# Side-chain preferences at a nanobody interface with BolA-like protein 3

## The starting design

The starting design was a 122-residue nanobody set against helices and loops in the N-terminal part of BolA-like protein 3 from Heterotrichida. All structures and binding outcomes described here were computed, and none was measured.

Target sequence: MALRIFRLVRSFSIELRVIEKIKKNLDDNAKIDVVDLSGGCGAMLQIKVSSDKFKGLTVVQQHRLVNKCIEGEDLHGFRLETSSLS

Starting nanobody: QVQLVESGGGLVQAGASLRLSCAASGSIPSGSIVVVGWYRQAPGKQRELVAAISVEYGLTNYADSVKGRFTISRDRAKNMVYLQMNSLKPEDTAVYYCNFESKRGSSEYESWGQGTQVTVSS

Backbone model:
Amino acid sequence: MALRIFRLVRSFSIELRVIEKIKKNLDDNAKIDVVDLSGGCGAMLQIKVSSDKFKGLTVVQQHRLVNKCIEGEDLHGFRLETSSLS
Amino acid sequence: QVQLVESGGGLVQAGASLRLSCAASGSIPSGSIVVVGWYRQAPGKQRELVAAISVEYGLTNYADSVKGRFTISRDRAKNMVYLQMNSLKPEDTAVYYCNFESKRGSSEYESWGQGTQVTVSS
């Protein structure tokens, strides 16, 4: 079934699930980096997203878009950094 | 289209090590999410995931039965994915298959290698 092709992505890790949701719901061409900042407790992710979809948006608007993409994940905590692609 | 060729299988004694290689050729759209996995199938059993790696991000996942013994890695420059198998047990005897999964937008693609036999004697 088609769902099995990305079953690994969905069960893999929180980092890859976050990446997949941002690509799917915002921009397939986004440059995304997700790093665990918590040093062994998994409490905090750093999420960096660069996308042409951010052009003309304020930082607050950009963060709102990313938050919408990932609101279904049970994240303990995260920090966002957004920018438009040059 | 992506073609996969596995290599590195063989017959070894329990406790030995083997390294499997998966060579990928072909092309996919830029920006695709790519996961390469090793699966295995023993006679009379269903194919099961052994280990997987996200190629761009280096994130890994392992079956519980192989954690601490097997290591998946990739060489992006050579389009290679490796499975280092240490402390092999007779239970690891199976045909090992490389699987390539990619997605970009609504485009999804999957490819399988033809498999390489691993036999671990007691």
């Amino acid at each position: 079934m088609a769902l099995r092709i990305f079953r690994l992505v969905r069960s893999f890790s929180i980092e890859l699930r976050v990446i997949e949701k941002i690509k799917k719901n915002l921009d397939d061409n986004a440059k995304i980096d997700v790093v665990d900042l918590s040093g062994g407790c998994g409490a905090m992710l750093q999420i960096k997203v660069s996308s042409d979809k951010f052009k003309g948006l304020t930082v607050v608007q950009q963060h709102r878009l990313v938050n919408k993409c990932i609101e279904g994940e049970d994240l303990h905590g995260f920090r966002l950094e957004t920018s438009s692609l040059s | 289209q992506v073609q996969l060729v596995e290599s590195g299988g063989g017959l070894v004694q329990a406790g030995a090590s083997l390294r499997l290689s998966c060579a990928a050729s072909g092309s996919i759209p830029s920006g695709s999410i790519v996961v390469v996995g090793w699966y295995r199938q023993a006679p009379g059993k269903q194919r099961e995931l052994v280990a997987a790696i996200s190629v761009e991000y280096g994130l890994t996942n392992y079956a519980d039965s192989v954690k601490g013994r097997f290591t998946i890695s990739r060489d992006r420059a050579k389009n290679m994915v490796y499975l280092q198998m240490n402390s092999l047990k007779p239970e690891d005897t199976a045909v090992y298959y490389c699987n390539f999964e990619s997605k970009r937008g609504s485009s999804e693609y999957e490819s399988w290698g033809q498999g390489t036999q691993v036999t671990v004697s007691s």

Residues are numbered sequentially along each chain, without an antibody numbering scheme. The binder's CDR2 covered target F12, E15, L16 and I19, while CDR1 reached F6, L8, E20 and K23. CDR3 packed against target I5, F6 and L8 and made polar contacts with E20, D28 and N29.

Each variant carried binder substitutions made on the template, the best design up to that point, and replaced it only if predicted to bind better.

## The surface around target F12

The first variant, A52I+I53T, altered an alanine that rested on target F12 and an isoleucine that grazed it. With these substitutions, the binder was predicted to bind less avidly. No reliable pose emerged, possibly because isoleucine needed more room than alanine had occupied.

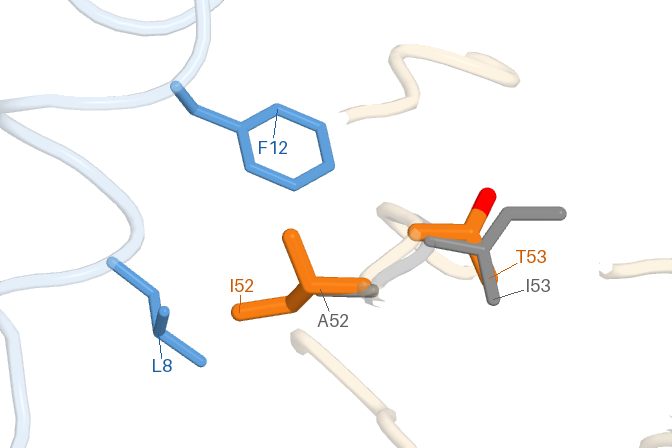
A52I+I53T laid onto the template pose near target L8 and F12, with old side chains gray, new ones orange and target residues blue. In every panel, a dashed line is a polar contact in that particular model; the text follows the consensus of the predictions, so the two can differ.

In P29S+V35I+E108G, the proline had no stable target contact, the valine lay against target L8, and the glutamate against I5 and F6. Predicted binding resembled that of the template, which was retained. Binder I35 extended to target V9, F12 and L16, whereas G108 only brushed I5 and S29 stayed out of contact. Gains and losses may have cancelled.

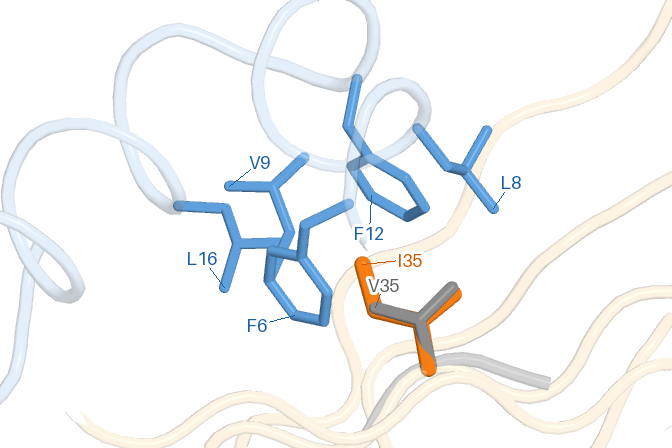
V35I beside target F6, L8, V9, F12 and L16.

S54A+L59F replaced a serine lying on target L16 and a leucine spanning F12, E15 and L16. The pair was predicted to enhance affinity and was carried into the template. Binder A54 added contact with target F12, F59 reached I19, and N61 gained a hydrogen bond to the backbone of target S11. A nonpolar methyl group and a broad aromatic ring plausibly suited this hydrophobic surface, though their contributions were not separated.

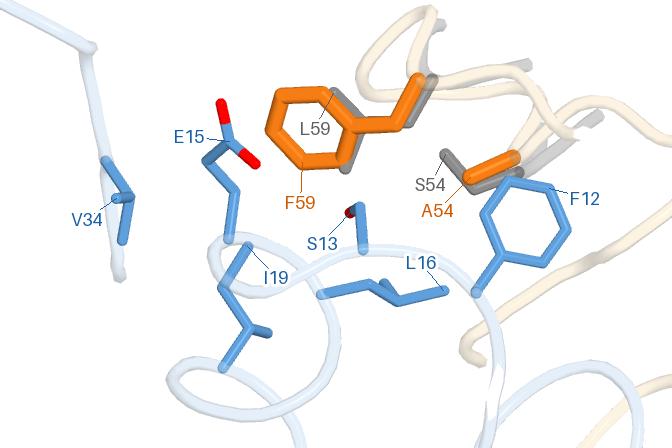
S54A+L59F with target F12, E15, L16 and I19.

A54G+F59L then shortened both of these side chains, which shared target F12 and L16. Relative to the template, the modelled interaction became weaker. The binder adopted a different pose, with G54 skimming target L16 and E20 and L59 retaining only I19. The smaller residues probably left too little surface to hold the earlier arrangement.

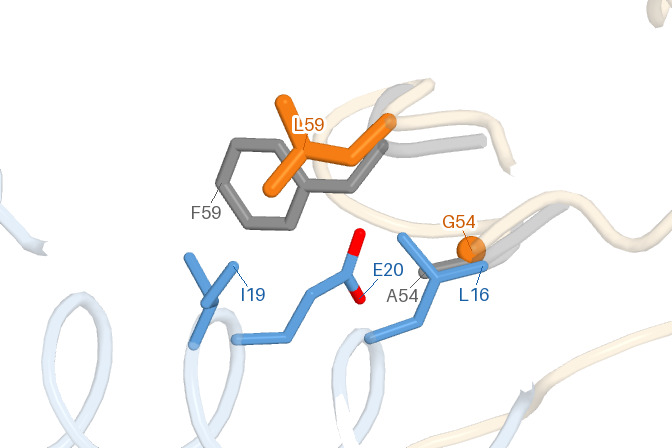
A54G+F59L near target L16, I19 and E20, with the earlier binder laid onto the new pose.

## The helix from target E15 to K23 and its surroundings

I33P+Y57L changed the isoleucine on target E20 and K23 and the tyrosine on L16 and I19. This variant was expected to bind far less avidly, and it could not be placed with confidence. Proline may have distorted CDR1, or leucine may have covered the helix less well than the aromatic ring.

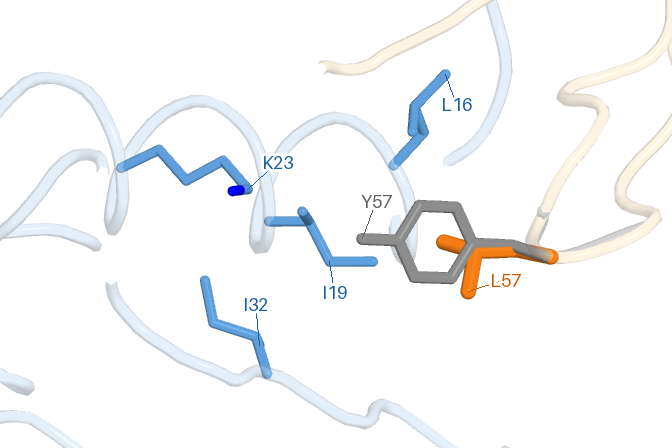
Y57L laid onto the template pose near target L16, I19 and K23.

I53F+T60N involved residues at the very edge of target F12. Its predicted binding trailed that of the template. Both new side chains remained peripheral, but binder V35 lost target L8, A54 lost F12, and N61 lost its bond to S11. Binder R104 gained a hydrogen bond to the target D28 backbone, while K103 approached the like-charged target R10. The effect therefore appeared to be indirect.

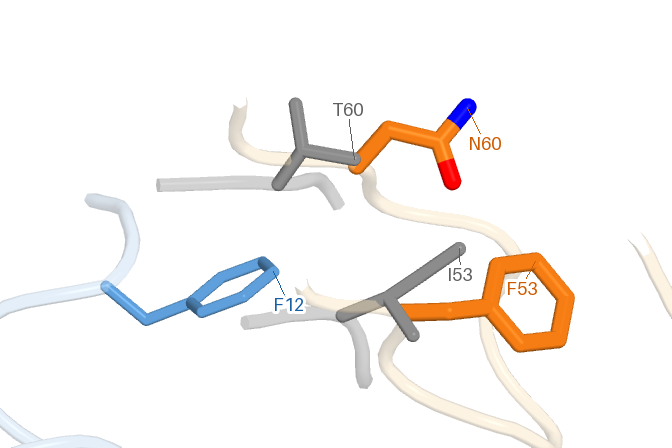
I53F+T60N beside target F12.

G31A+A54G+G105D altered the alanine on target F12 and L16, together with glycines whose backbones hydrogen-bonded to K23 and D28. The combination was predicted to reduce affinity sharply, and no dependable pose was found. Possible causes included lost packing at binder position 54, strain from replacing a glycine, and an aspartate placed near the acidic target D28.

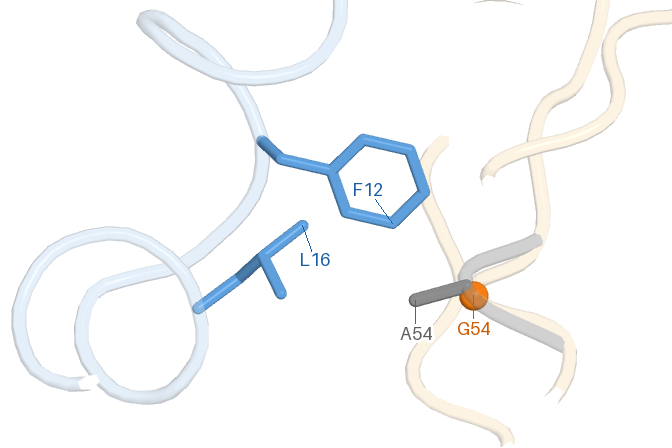
A54G laid onto the template pose beside target F12 and L16.

In V35F+F59L, the valine had touched target L8 and F12, and the phenylalanine had stretched from F12 to I19. The computed interaction was much weaker than the template's, with the binder's position left uncertain. A ring may have been too bulky at binder position 35, while leucine offered less surface at 59.

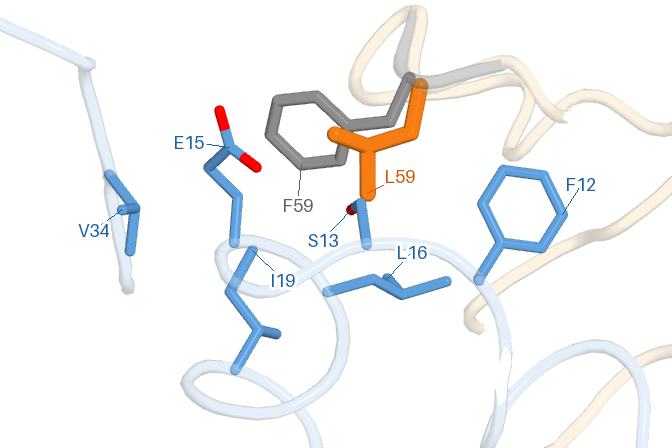
F59L laid onto the template pose near target F12, E15, L16 and I19.

F59H+N61M changed the same phenylalanine and the asparagine that lay on target F12 and bonded to the S11 and F12 backbone. The resulting binder was predicted to bind much less avidly. The model settled on no credible complex, perhaps because histidine brought polarity to a hydrophobic patch and methionine could not reproduce the amide's hydrogen bonds.

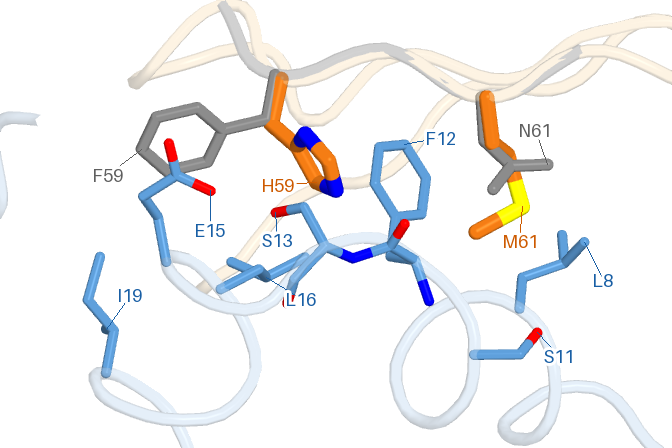
F59H+N61M laid onto the template pose near target S11, F12, E15, L16 and I19.

I33W+T60V+R104N replaced the isoleucine on target E20 and K23, the threonine bordering F12, and an arginine that formed a salt bridge with D28 and a hydrogen bond with N29. Predicted binding fell far behind that of the template, and the pose was unresolved. Tryptophan may have crowded the helix, and asparagine lacked the charge for the salt bridge.

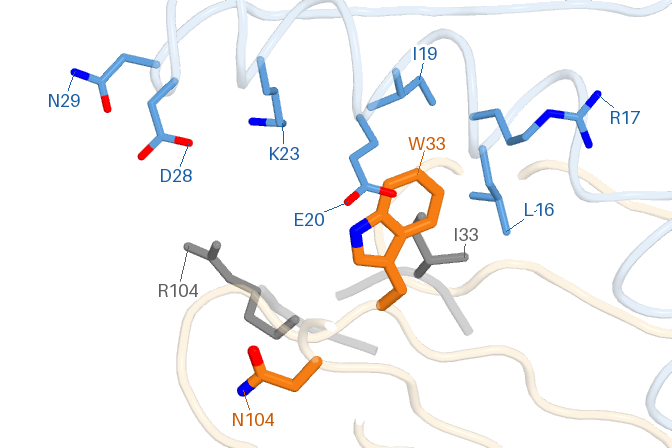
I33W+R104N with target E20, K23, D28 and N29.

A52I+Y57G combined substitutions at the alanine facing target F12 and the tyrosine covering L16 and I19. The prediction was a large loss of affinity, without a trustworthy pose. Isoleucine may again have fitted poorly at binder position 52, and glycine left no side chain to replace the ring.

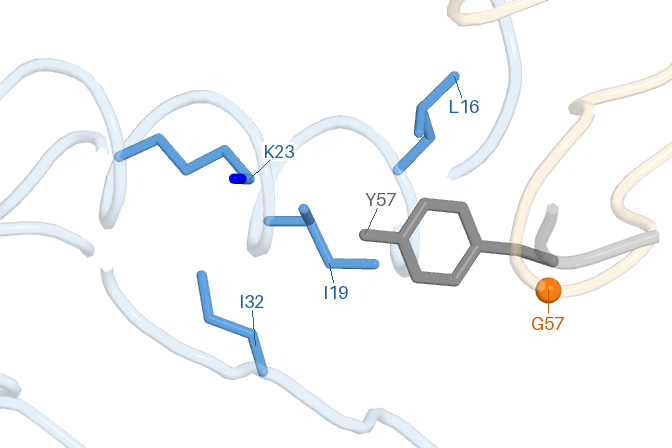
Y57G laid onto the template pose near target L16, I19 and K23.

I33Y+N61Y put tyrosines in place of the isoleucine on target E20 and K23 and the asparagine bonded to S11 and F12. Against the template, the modelled interaction weakened greatly. No convincing placement was obtained, suggesting that one or both sites could not accommodate a ring.

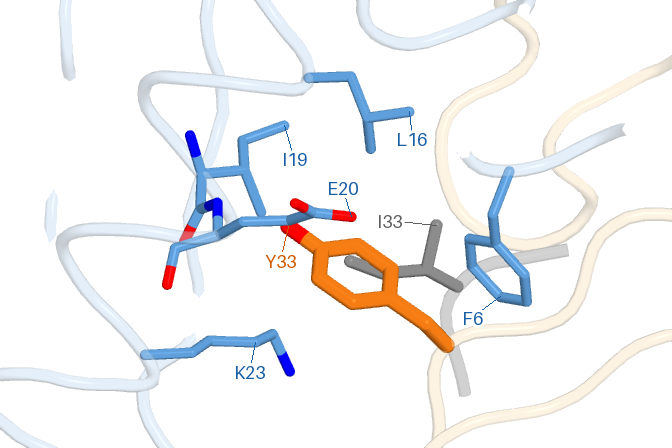
I33Y near target L16, I19, E20 and K23.

## The N-terminal helix and the adjoining contacts

I33L+E101N+K103L changed the isoleucine on target E20 and K23, a glutamate on L8, and a lysine that touched F6 and formed a salt bridge with E20. This binder was predicted to bind more avidly, and it became the template. Binder L33 kept its predecessor's contacts, while N101, L103 and E108 all packed against target I5. Binder N61 now packed on and hydrogen-bonded to target S11, although A54 lost F12. Removing charges beside a hydrophobic helix may have outweighed the lost salt bridge.

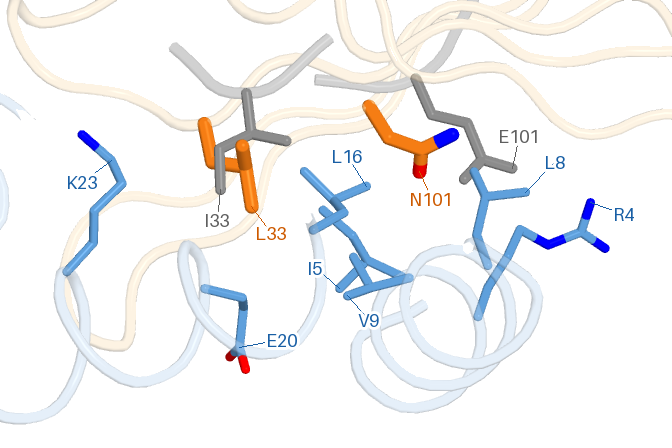
I33L+E101N with target I5, L8, E20 and K23.

L33I+F59L+N101E restored the starting residues at sites touching target E20 and K23, the F12 to I19 surface, and I5, respectively. Its computed binding fell short of the template's. Binder I33 picked up target I19 as L59 lost it, E101 touched I5 and L8, and A54 regained F12. Binder N61 traded its S11 contacts for a bond to the target F12 backbone. The smaller side chain at 59 or the restored charge at 101 could have been responsible.

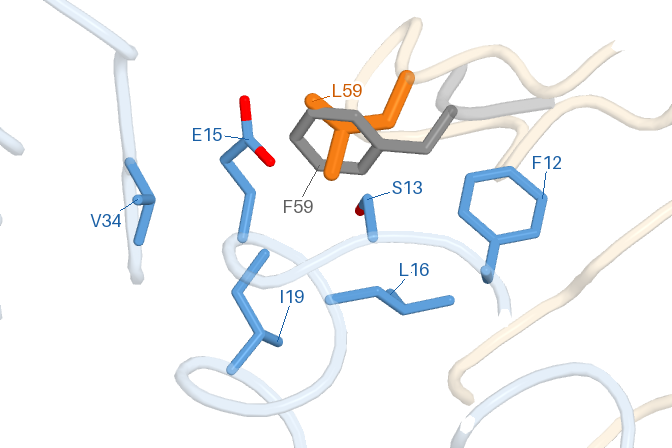
F59L beside target F12, E15, L16 and I19.

N101D+L103Q+G105N altered the asparagine and leucine on target I5 and the glycine bonded to D28. It was predicted to be strongly affinity-reducing. Binder D101 and E108 formed salt bridges with target R7, D101 also bonded to the L8 and V9 backbone, and Q103 bonded to E20. Binder N105 kept the bond to target D28. However, binder positions 101, 103 and 108 all left target I5, and N61 left S11. The new polar contacts apparently did not compensate for that packing.

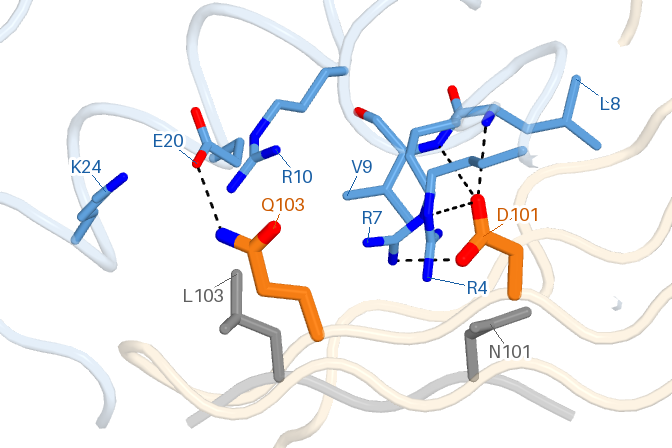
N101D+L103Q with target R7, L8, V9 and E20.

V35I+E108G revisited the valine, now on target L8 and F12, and the glutamate on I5. Relative to the template, the predicted interaction was stronger, and both substitutions were kept. Binder I35 added target V9, G108 only grazed A2, and E110 gained R4, while L33 lost K23. Isoleucine's extra carbon probably filled hydrophobic space, and glycine may have let CDR3 settle differently. The earlier neutral prediction for this pair involved both P29S and a different template, so either could explain the difference.

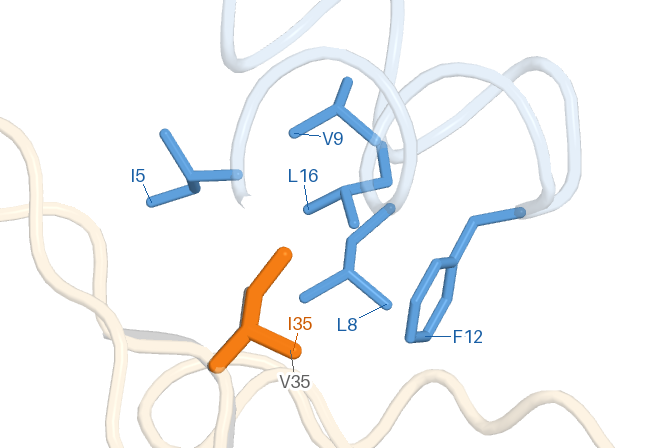
V35I with target I5, L8, V9, F12 and L16.

A54V+G108F enlarged the alanine on target L16 and the glycine near A2. With these substitutions, the binder was expected to bind less avidly. Binder V54 added target F12, F108 packed on A2 and I5, and L33 reached L16. Meanwhile, I35, N101 and L103 lost target V9, L8 and F6, respectively. The added bulk may have nudged the binder away from the N-terminal helix.

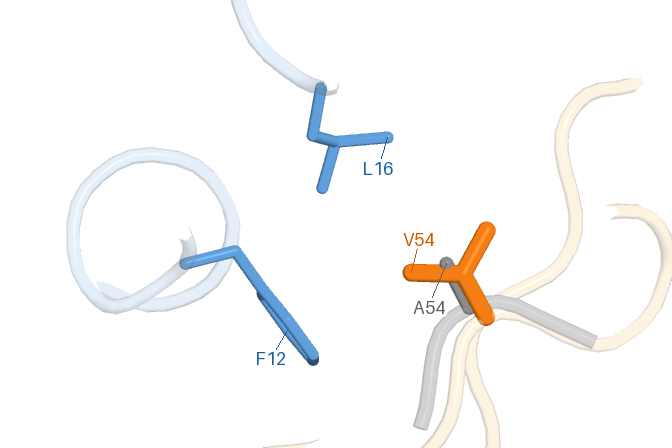
A54V beside target F12 and L16.

## What the target asks of a binder

The best design carried I33L+V35I+S54A+L59F+E101N+K103L+E108G. It had a confidently modelled interface and was predicted to bind far better than the starting nanobody.

Final nanobody: QVQLVESGGGLVQAGASLRLSCAASGSIPSGSLVIVGWYRQAPGKQRELVAAIAVEYGFTNYADSVKGRFTISRDRAKNMVYLQMNSLKPEDTAVYYCNFNSLRGSSGYESWGQGTQVTVSS

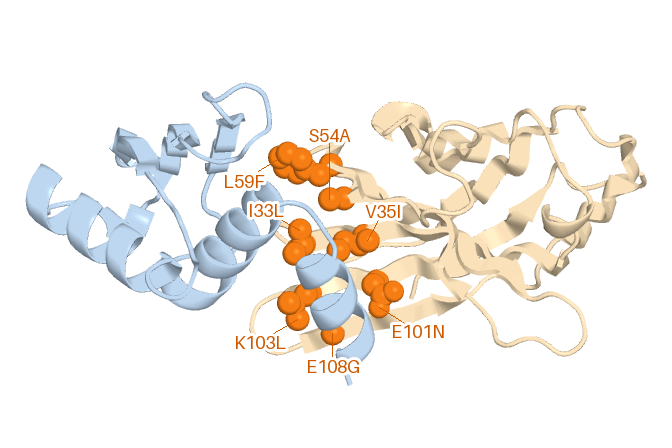
The final complex, with the target pale blue, the binder pale orange and side chains that differ from the start as orange spheres.

Because substitutions were always combined, preferences at single positions remained inferences. The predictions chiefly favored closely fitted hydrophobic cover of target F12, L16 and I19. In the binder, this meant alanines at 52 and 54, tyrosine at 57 and phenylalanine at 59, with N61 hydrogen-bonding to target S11 alongside. Target I5, F6, L8 and V9 were best matched by medium aliphatic side chains at binder positions 35 and 103 and a neutral asparagine at 101, supported by framework L49.

At the margins, the favored design placed binder L33 on target E20, E110 and W112 on target R4, and glycine at 108. It preserved the hydrogen bonds from binder G31, R104 and G105 to target K23, N29 and D28, respectively.

The predictions disfavored combinations that put rings at binder positions 33, 35 or 61, proline at 33, branched side chains at 52 or 54, or glycine at 54. They also argued against replacing Y57 or F59 with smaller residues, and against exchanging the packing on target I5 for salt bridges and hydrogen bonds.